# A minibinder for a Pseudomonas NAD(P)H-dependent oxidoreductase

The starting design was a 65-residue minibinder with five strands, set against an NAD(P)H-dependent oxidoreductase from Pseudomonas. All structures and binding effects were computed, not measured.

Target sequence: MILCFPIYWYSVPAILKGWIDRVFVSGMFYGGRRIFELGGMQGKRALVCATVGGREKMFSNDGIHGDLRELLRPLLKGTLGYTGFDVLDPFFVYHVPYIDDASRKEILDQWRDVLSNIKQRQMLKMPVTGDYDQNFENCIAEKYQ

Starting design: MTISLDDGLGIRHHLHIFPAKNNDDDILVVSVSASRKDDDDDDVAPVLQTSKNEDGELDVHWSRN

Here is the predicted structure of the unmutated complex.
Amino acid sequence: MILCFPIYWYSVPAILKGWIDRVFVSGMFYGGRRIFELGGMQGKRALVCATVGGREKMFSNDGIHGDLRELLRPLLKGTLGYTGFDVLDPFFVYHVPYIDDASRKEILDQWRDVLSNIKQRQMLKMPVTGDYDQNFENCIAEKYQ
Amino acid sequence: MTISLDDGLGIRHHLHIFPAKNNDDDILVVSVSASRKDDDDDDVAPVLQTSKNEDGELDVHWSRN
């Protein structure tokens, strides 16, 4: 699945959120202990393409907005990861109102390259239910303790 | 499929949902765009759009290119 949207208020636009809330229902997408790698979308990939008005450095760890992947964690982890998707590293486009035609062309070429190589794109790390105790309250995997 | 929502400020928001092919794989695309209700298209910021071409393959463009 590919999601393409402008970021509104560090989040998805309202129309997309409404679709997620209506479509990502219990039973089909998740349920009980069927979360993350056990979610209903296991074996499927999700790729987010999102745009912002601000400059890339404003979304750095030292920038005023902070890291954009962290700002989108409710979507990337809390929605896509939770329902079982393999979440591919997002494609972000910065400074969209102010980019020139040469940069717009370069961005299209970058996005085409991402789509052509989608099977090689790095995945975001998600919780694995087996690394947690029965109540999902504590990580019990040695590499995370 | 297209779902549209008016924001009350003269902007329509569109949710486009369509199947397409990418490297012979079937994918679902869920894309948001915006347009102005009136014919004044100069006020809509460019949006990176992912669409389907005539062969059913993914295509990418700027909404105002």

The binder's third strand paired with the target's first, through backbone hydrogen bonds from Leu28, Val30 and Val32 to target Ile2 and Cys4. Binder Ile3, Leu15 and Ile17 lay against the target helix carrying Ile15 and Trp19, while binder Leu48, Thr50, Leu58, Val60 and Trp62 lined the helix bearing Arg104, Trp111 and Leu115.

## Round 1

Within the binder, the L28R+P46A+L48Q change left predicted affinity about the same and was not kept. Arg28 preserved the backbone bond to target Ile2, which needs no particular side chain. Ala46 drew away from target Arg104, and Gln48 lost target Cys49 but still met Leu108 and Trp111.

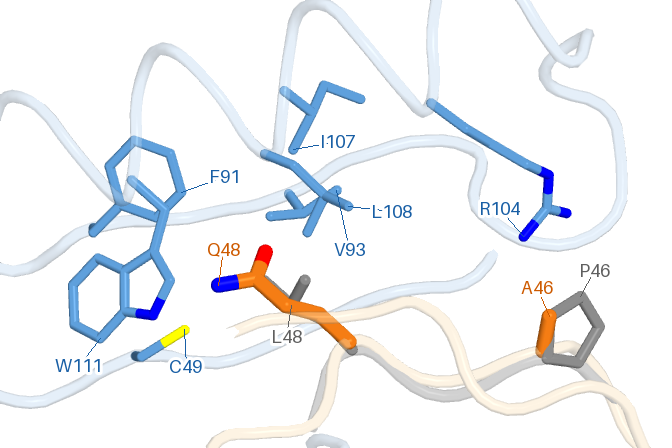
L48Q and P46A, with old side chains gray and new ones orange, near target Cys49, Arg104 and Trp111 in blue. Each close-up shows one of several predicted models, with close polar atoms joined by dashes; the text counts only contacts that most of the models share.

## Round 2

L5V+I17R+N22A rendered the binder less potent in predicted binding than the starting design. Val5 sat closer to target Ile15, but Arg17 only grazed target Trp19, and Ala22 lost the hydrogen bond to the backbone of target Leu115. Poorer nonpolar cover for the tryptophan may have contributed.

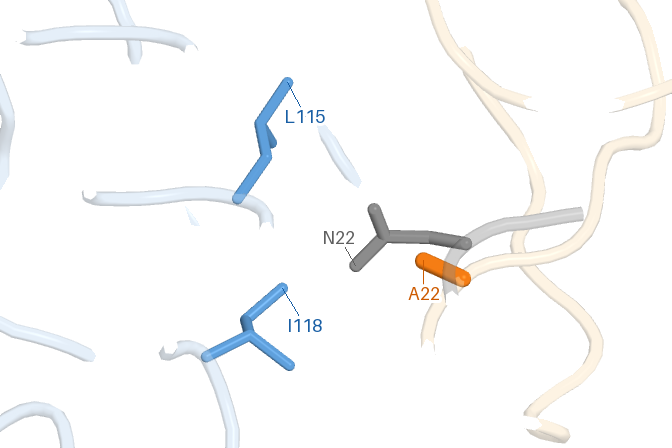
N22A beside target Leu115 and Ile118.

## Round 3

Following L28E+V29Y+D59Y, the binder was expected to bind less tightly than the starting design. Glu28 kept the strand pairing and Tyr29 settled on target Ile2 and Cys4, but Tyr59 found no lasting partner. Contacts with target Met1, Tyr8 and Ile15 were lost elsewhere, perhaps outweighing the new packing.

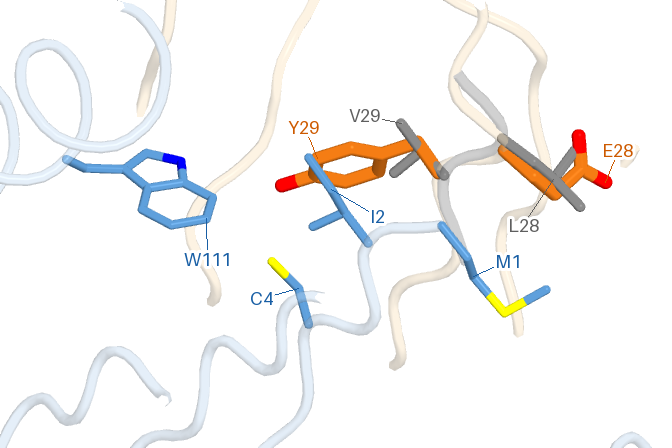
L28E and V29Y with target Met1, Ile2, Cys4 and Trp111.

## Round 4

With S4N+D25F+V32K+V60I, modelled binding was far looser than at the start. The variant could not be placed reliably on the target. Asp25 had formed a salt bridge with target Lys119, and Val32 had nestled among target Phe5, Pro6, Pro13, Ile15 and Leu16. Burying a charged lysine there is a plausible cause, though it was not tested alone.

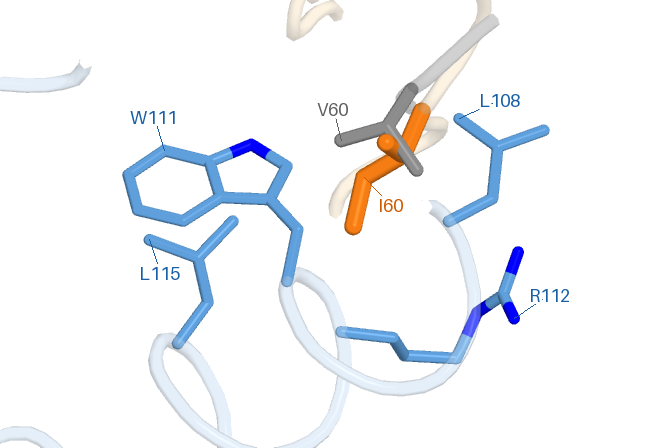
V60I near target Leu108, Trp111, Arg112 and Leu115.

## Round 5

The N22D+I27V+S31N+T50V change greatly increased predicted affinity, giving a new best design so far. Thr50 had hydrogen-bonded to target Trp111, whereas Val50 packed against that ring and against target Ile2 and Leu115. A methyl in place of a hydroxyl probably suited this greasy patch, though the four substitutions share the credit. Val27 and Asn31 behaved much like their predecessors, and Asp22 gave up the bond to target Leu115, suggesting it was dispensable.

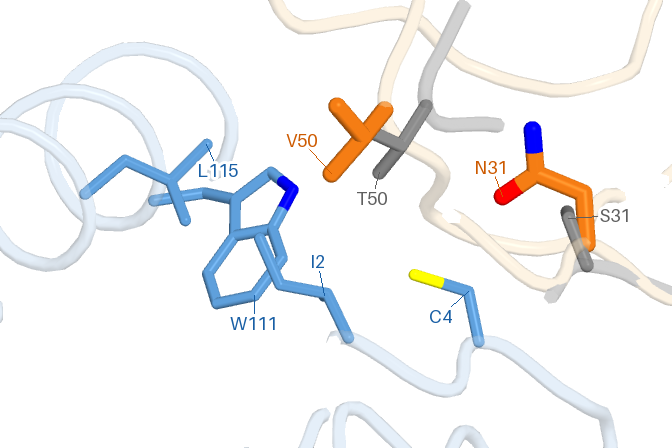
T50V and S31N with target Ile2, Cys4, Trp111 and Leu115.

## Round 6

V30P+A34Q+L48R made the binder a far less potent predicted partner than the round 5 design. No dependable complex emerged. Val30 had paired with target Ile2 and Cys4, and proline lacks the amide hydrogen that full pairing requires. Arg48 would also bring charge to a nonpolar site beside target Phe91 and Ile107. Either could explain the drop.

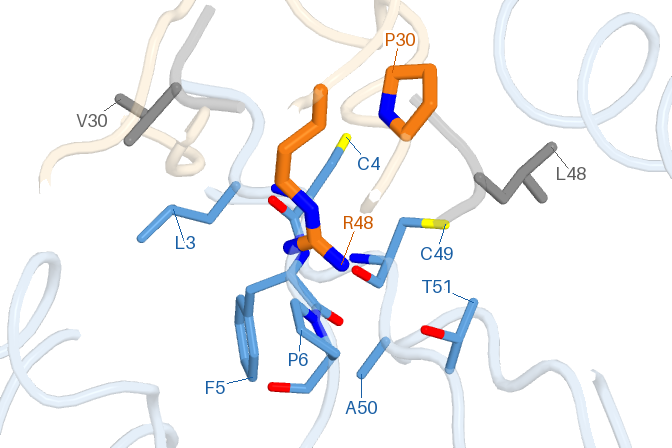
L48R and V30P, laid onto the earlier design's pose, near target Leu3, Cys4, Phe5 and Cys49.

## Round 7

After L28M+V29S+L48F+R64Q, the binder was predicted to bind much less tightly than the best design so far. Phe48 extended to target Val93 and Leu108, but binder Val50 lost target Ile2 and Trp111, and binder Gln49 lost its backbone bond to Trp111. The bulky ring may have displaced its neighbours.

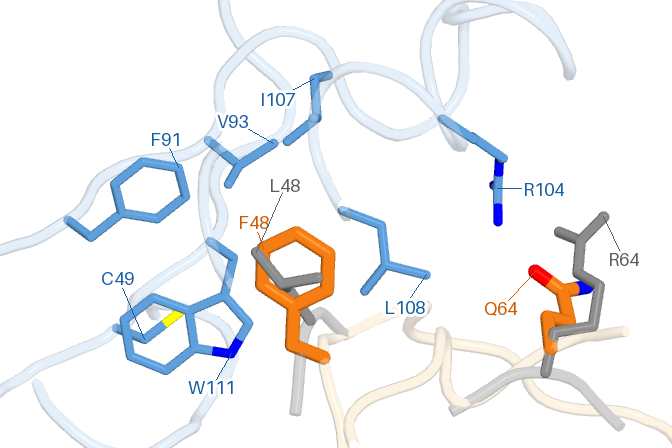
L48F and R64Q with target Phe91, Val93, Arg104 and Trp111.

## Round 8

For A45P+Q49L, computed binding was tighter, and both substitutions were carried forward. Pro45 rested on target Pro97 as alanine had. Leu49 kept the backbone bond to target Trp111 but left Cys4, while binder Val32 regained target Ile15. Proline may have stiffened its loop, but the contacts explain little of the gain.

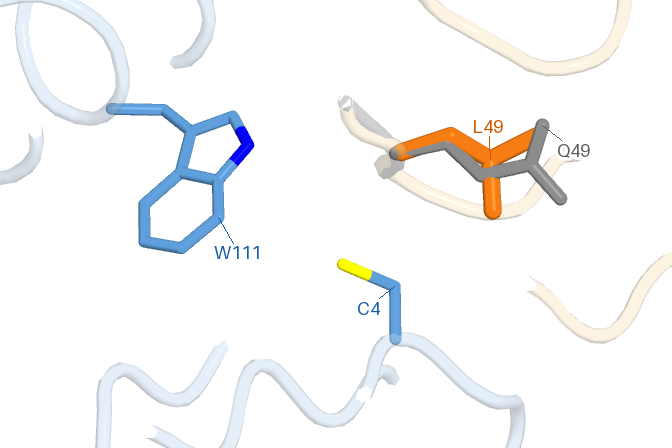
Q49L beside target Cys4 and Trp111.

## Round 9

The L5Q+R12L+D40N change did not appreciably alter predicted affinity, so the round 8 design stayed. Gln5 leaned on target Ile15 as leucine had, and positions 12 and 40 had no stable target partner before or after.

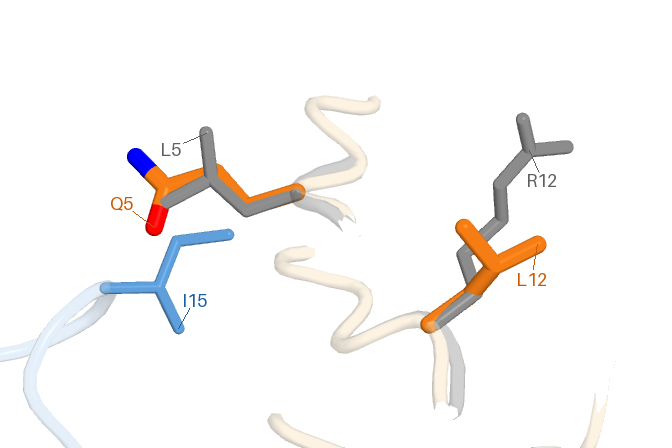
L5Q and R12L, shown with target Ile15.

## Round 10

V44L+N53D+H61K rendered the binder more potent in modelled binding, making this the best design so far. Positions 44 and 53 remained off the interface, and Lys61, like histidine, only brushed target Leu108. Binder Val50 recovered its contact with target Ile2, but no direct interaction of the new side chains accounts for the improvement.

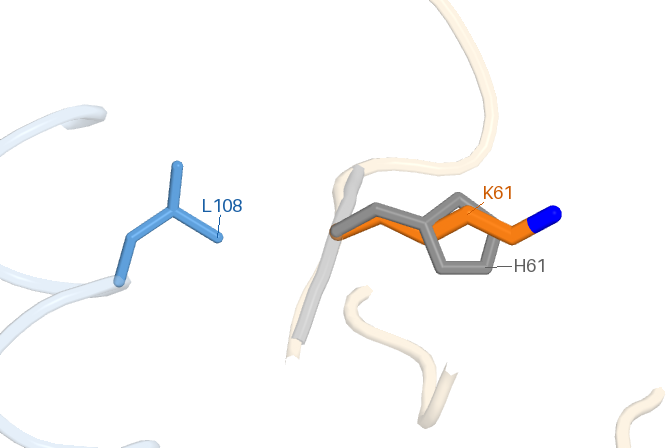
H61K near target Leu108.

## Round 11

Following L58I+N65Q, the binder was expected to bind about as tightly as the round 10 design, which was retained. Position 58 moved from target Ile2 to Leu115 as binder Val50 lost Leu115, apparently an even trade. Position 65 stayed at the fringe of target Arg104.

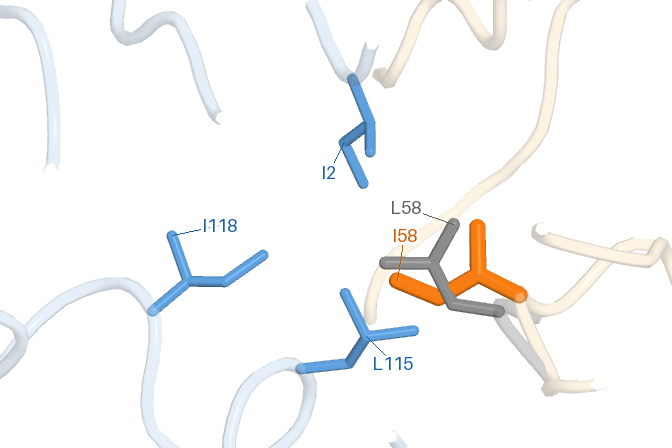
L58I with target Ile2, Leu115 and Ile118.

## Round 12

With L9G+N31Q+L49Q+V60L, predicted binding was far looser than for the best design so far. Gln31 packed against target Cys4, but Gln49 lost the bond to target Trp111. Leu60 kept target Leu108 and Trp111 while losing Arg112 and Leu115, and binder Val47 came away from target Phe5 and Pro6. The longer side chain at 60 may have fitted the helix poorly.

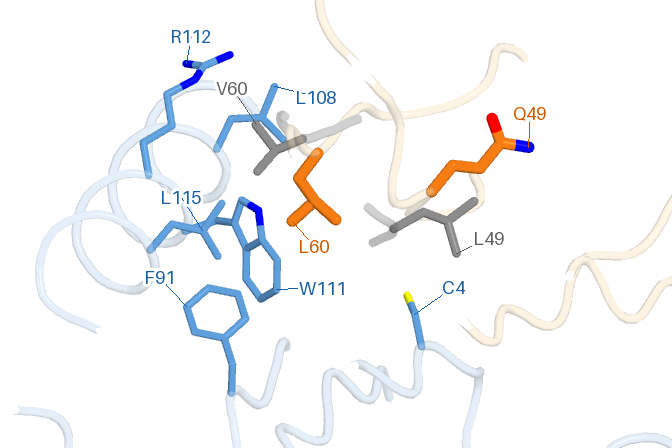
V60L and L49Q with target Cys4, Leu108, Trp111, Arg112 and Leu115.

## Round 13

The L48I+V60I change sharply decreased predicted affinity relative to the round 10 design. Ile48 kept target Cys49 but abandoned Phe91, Val93, Ile107 and Trp111 for Cys4 and Thr51. Ile60 gained a backbone bond to target Arg112 but lost Leu115. Both substitutions preserved hydrophobicity, so shape probably mattered at one or both sites.

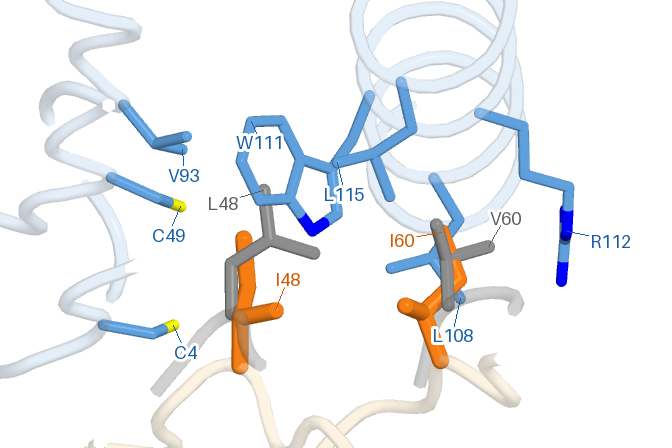
L48I and V60I among target Cys4, Cys49, Val93, Trp111 and Leu115.

## Round 14

L5A+L58E left the binder less potent in predicted binding than the best design so far. The short Ala5 scarcely reached target Ile15. Glu58 shifted from target Ile2 to Leu115, which binder Val50 and Val60 both lost. A carboxylate likely suited this nonpolar spot less well than the isoleucine of round 11.

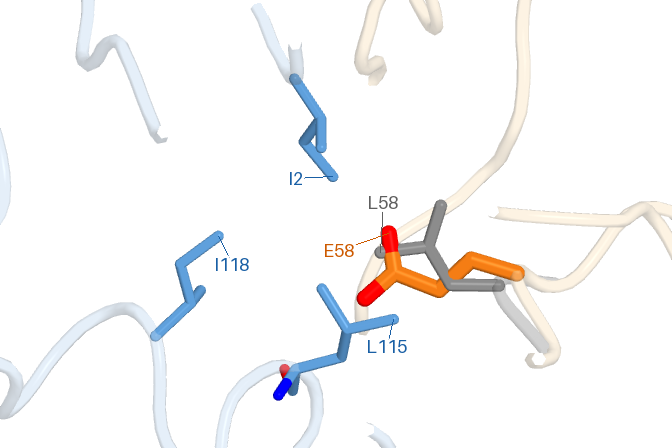
L58E near target Ile2, Leu115 and Ile118.

## Round 15

After I17Y+N31I+V50W+V60Y, the binder was modelled as binding far less tightly than the round 10 design. Tyr17 still met target Trp19 and Ile31 packed against target Cys4, but Trp50 lost valine's hold on target Ile2, Trp111 and Leu115. Tyr60 also left target Leu108. The aromatic rings were probably too large for the spaces the valines had filled.

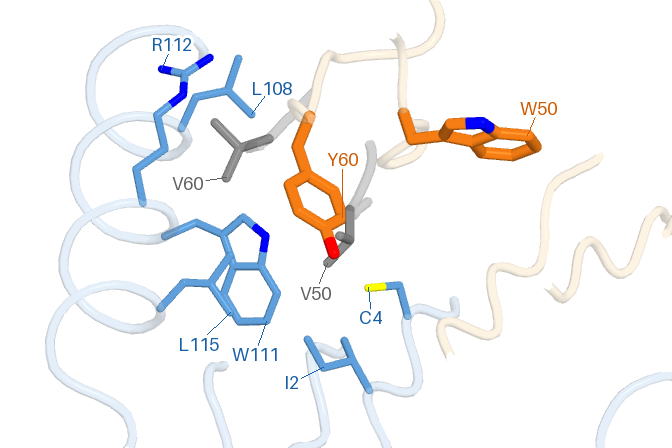
V60Y and V50W with target Ile2, Leu108, Trp111 and Leu115.

## Round 16

For D22E+D25N+L49P+V60Y, computed binding was much looser than for the best design so far. The variant's position on the target was uncertain, so any cause is conjecture. Asn25 removed the charge that had paired with target Lys119, Pro49 may have distorted the strand bonded to target Trp111, and Tyr60 again added bulk.

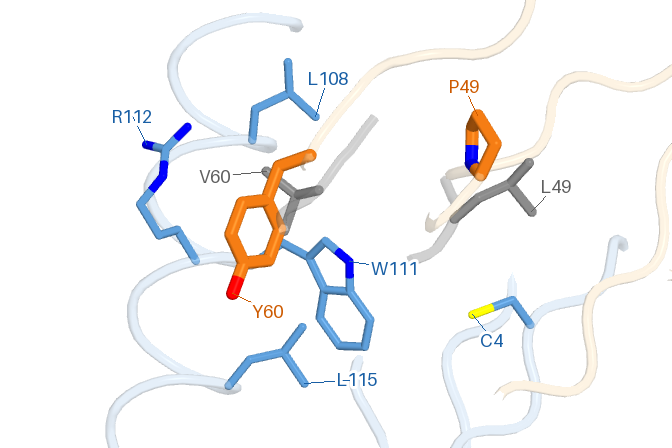
V60Y and L49P near target Cys4, Leu108, Trp111 and Arg112.

## Round 17

The L48M+L58F+K61L change greatly lowered predicted affinity against the round 10 design. Met48 gained target Leu108 but lost Phe91 and Val93. Phe58 covered target Ile2 and Leu115 while binder Val50 lost both, suggesting that the ring crowded it out. Leu61 remained peripheral.

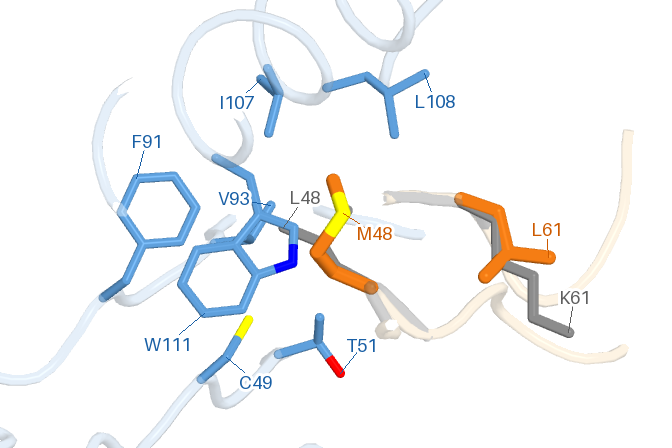
L48M and K61L with target Cys49, Phe91, Val93, Leu108 and Trp111.

## Round 18

I3M+V47A+L49Q made the binder less potent in predicted binding than the best design so far. Met3 only skimmed target Ile15, and Ala47 lost the packing against target Phe5 and Pro6. Thinner nonpolar contact may be responsible, although Gln49, which kept its backbone bond to target Trp111, also reversed part of round 8.

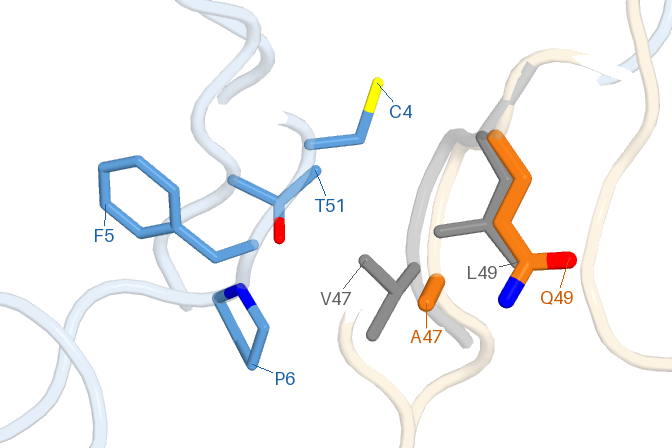
L49Q and V47A with target Cys4, Phe5, Pro6 and Thr51.

## The final design

The round 10 design was the best overall, with far better predicted binding than the start and a confidently modelled interface. It carried N22D+I27V+S31N+V44L+A45P+Q49L+T50V+N53D+H61K.

Final sequence: MTISLDDGLGIRHHLHIFPAKDNDDDVLVVNVSASRKDDDDDDLPPVLLVSKDEDGELDVKWSRN

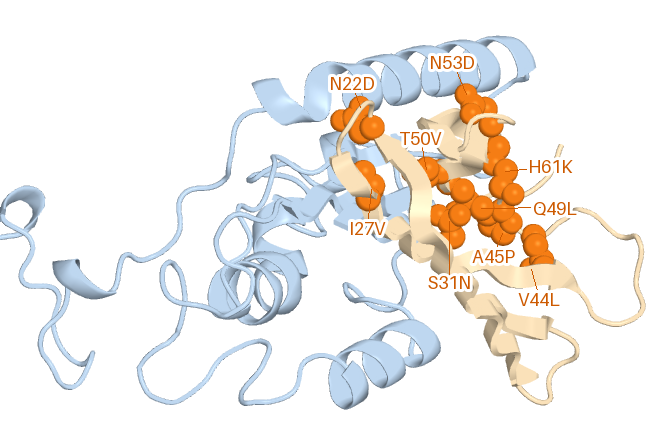
The final complex, with the target pale blue, the binder pale orange and side chains that differ from the start as orange spheres.

## What this target wants from a binder

The predictions favor a strand paired with target Ile2 and Cys4, with valines at binder positions 30 and 32, flanked by closely fitted nonpolar side chains. Around target Trp111, they favor leucine at binder position 48, valine at 50 and 60, and leucine or isoleucine at 58. Glutamine at 48 was tolerated in the starting design, but every later replacement there accompanied a large predicted loss.

The modelled interface also rested on binder Val47 against target Phe5 and Pro6, aliphatic residues at 3, 15 and 17 over target Ile15 and Trp19, and binder Trp62, never varied, against target Ile99 and Ile107. Binder Asp25 and Asp59 formed salt bridges with target Lys119 and Arg112, respectively.

The predictions argue against proline in the interface strands, charge at 32, 48 or 58, and extra bulk at 50, 58 or 60. Since substitutions always came in groups, each of these preferences remains an inference.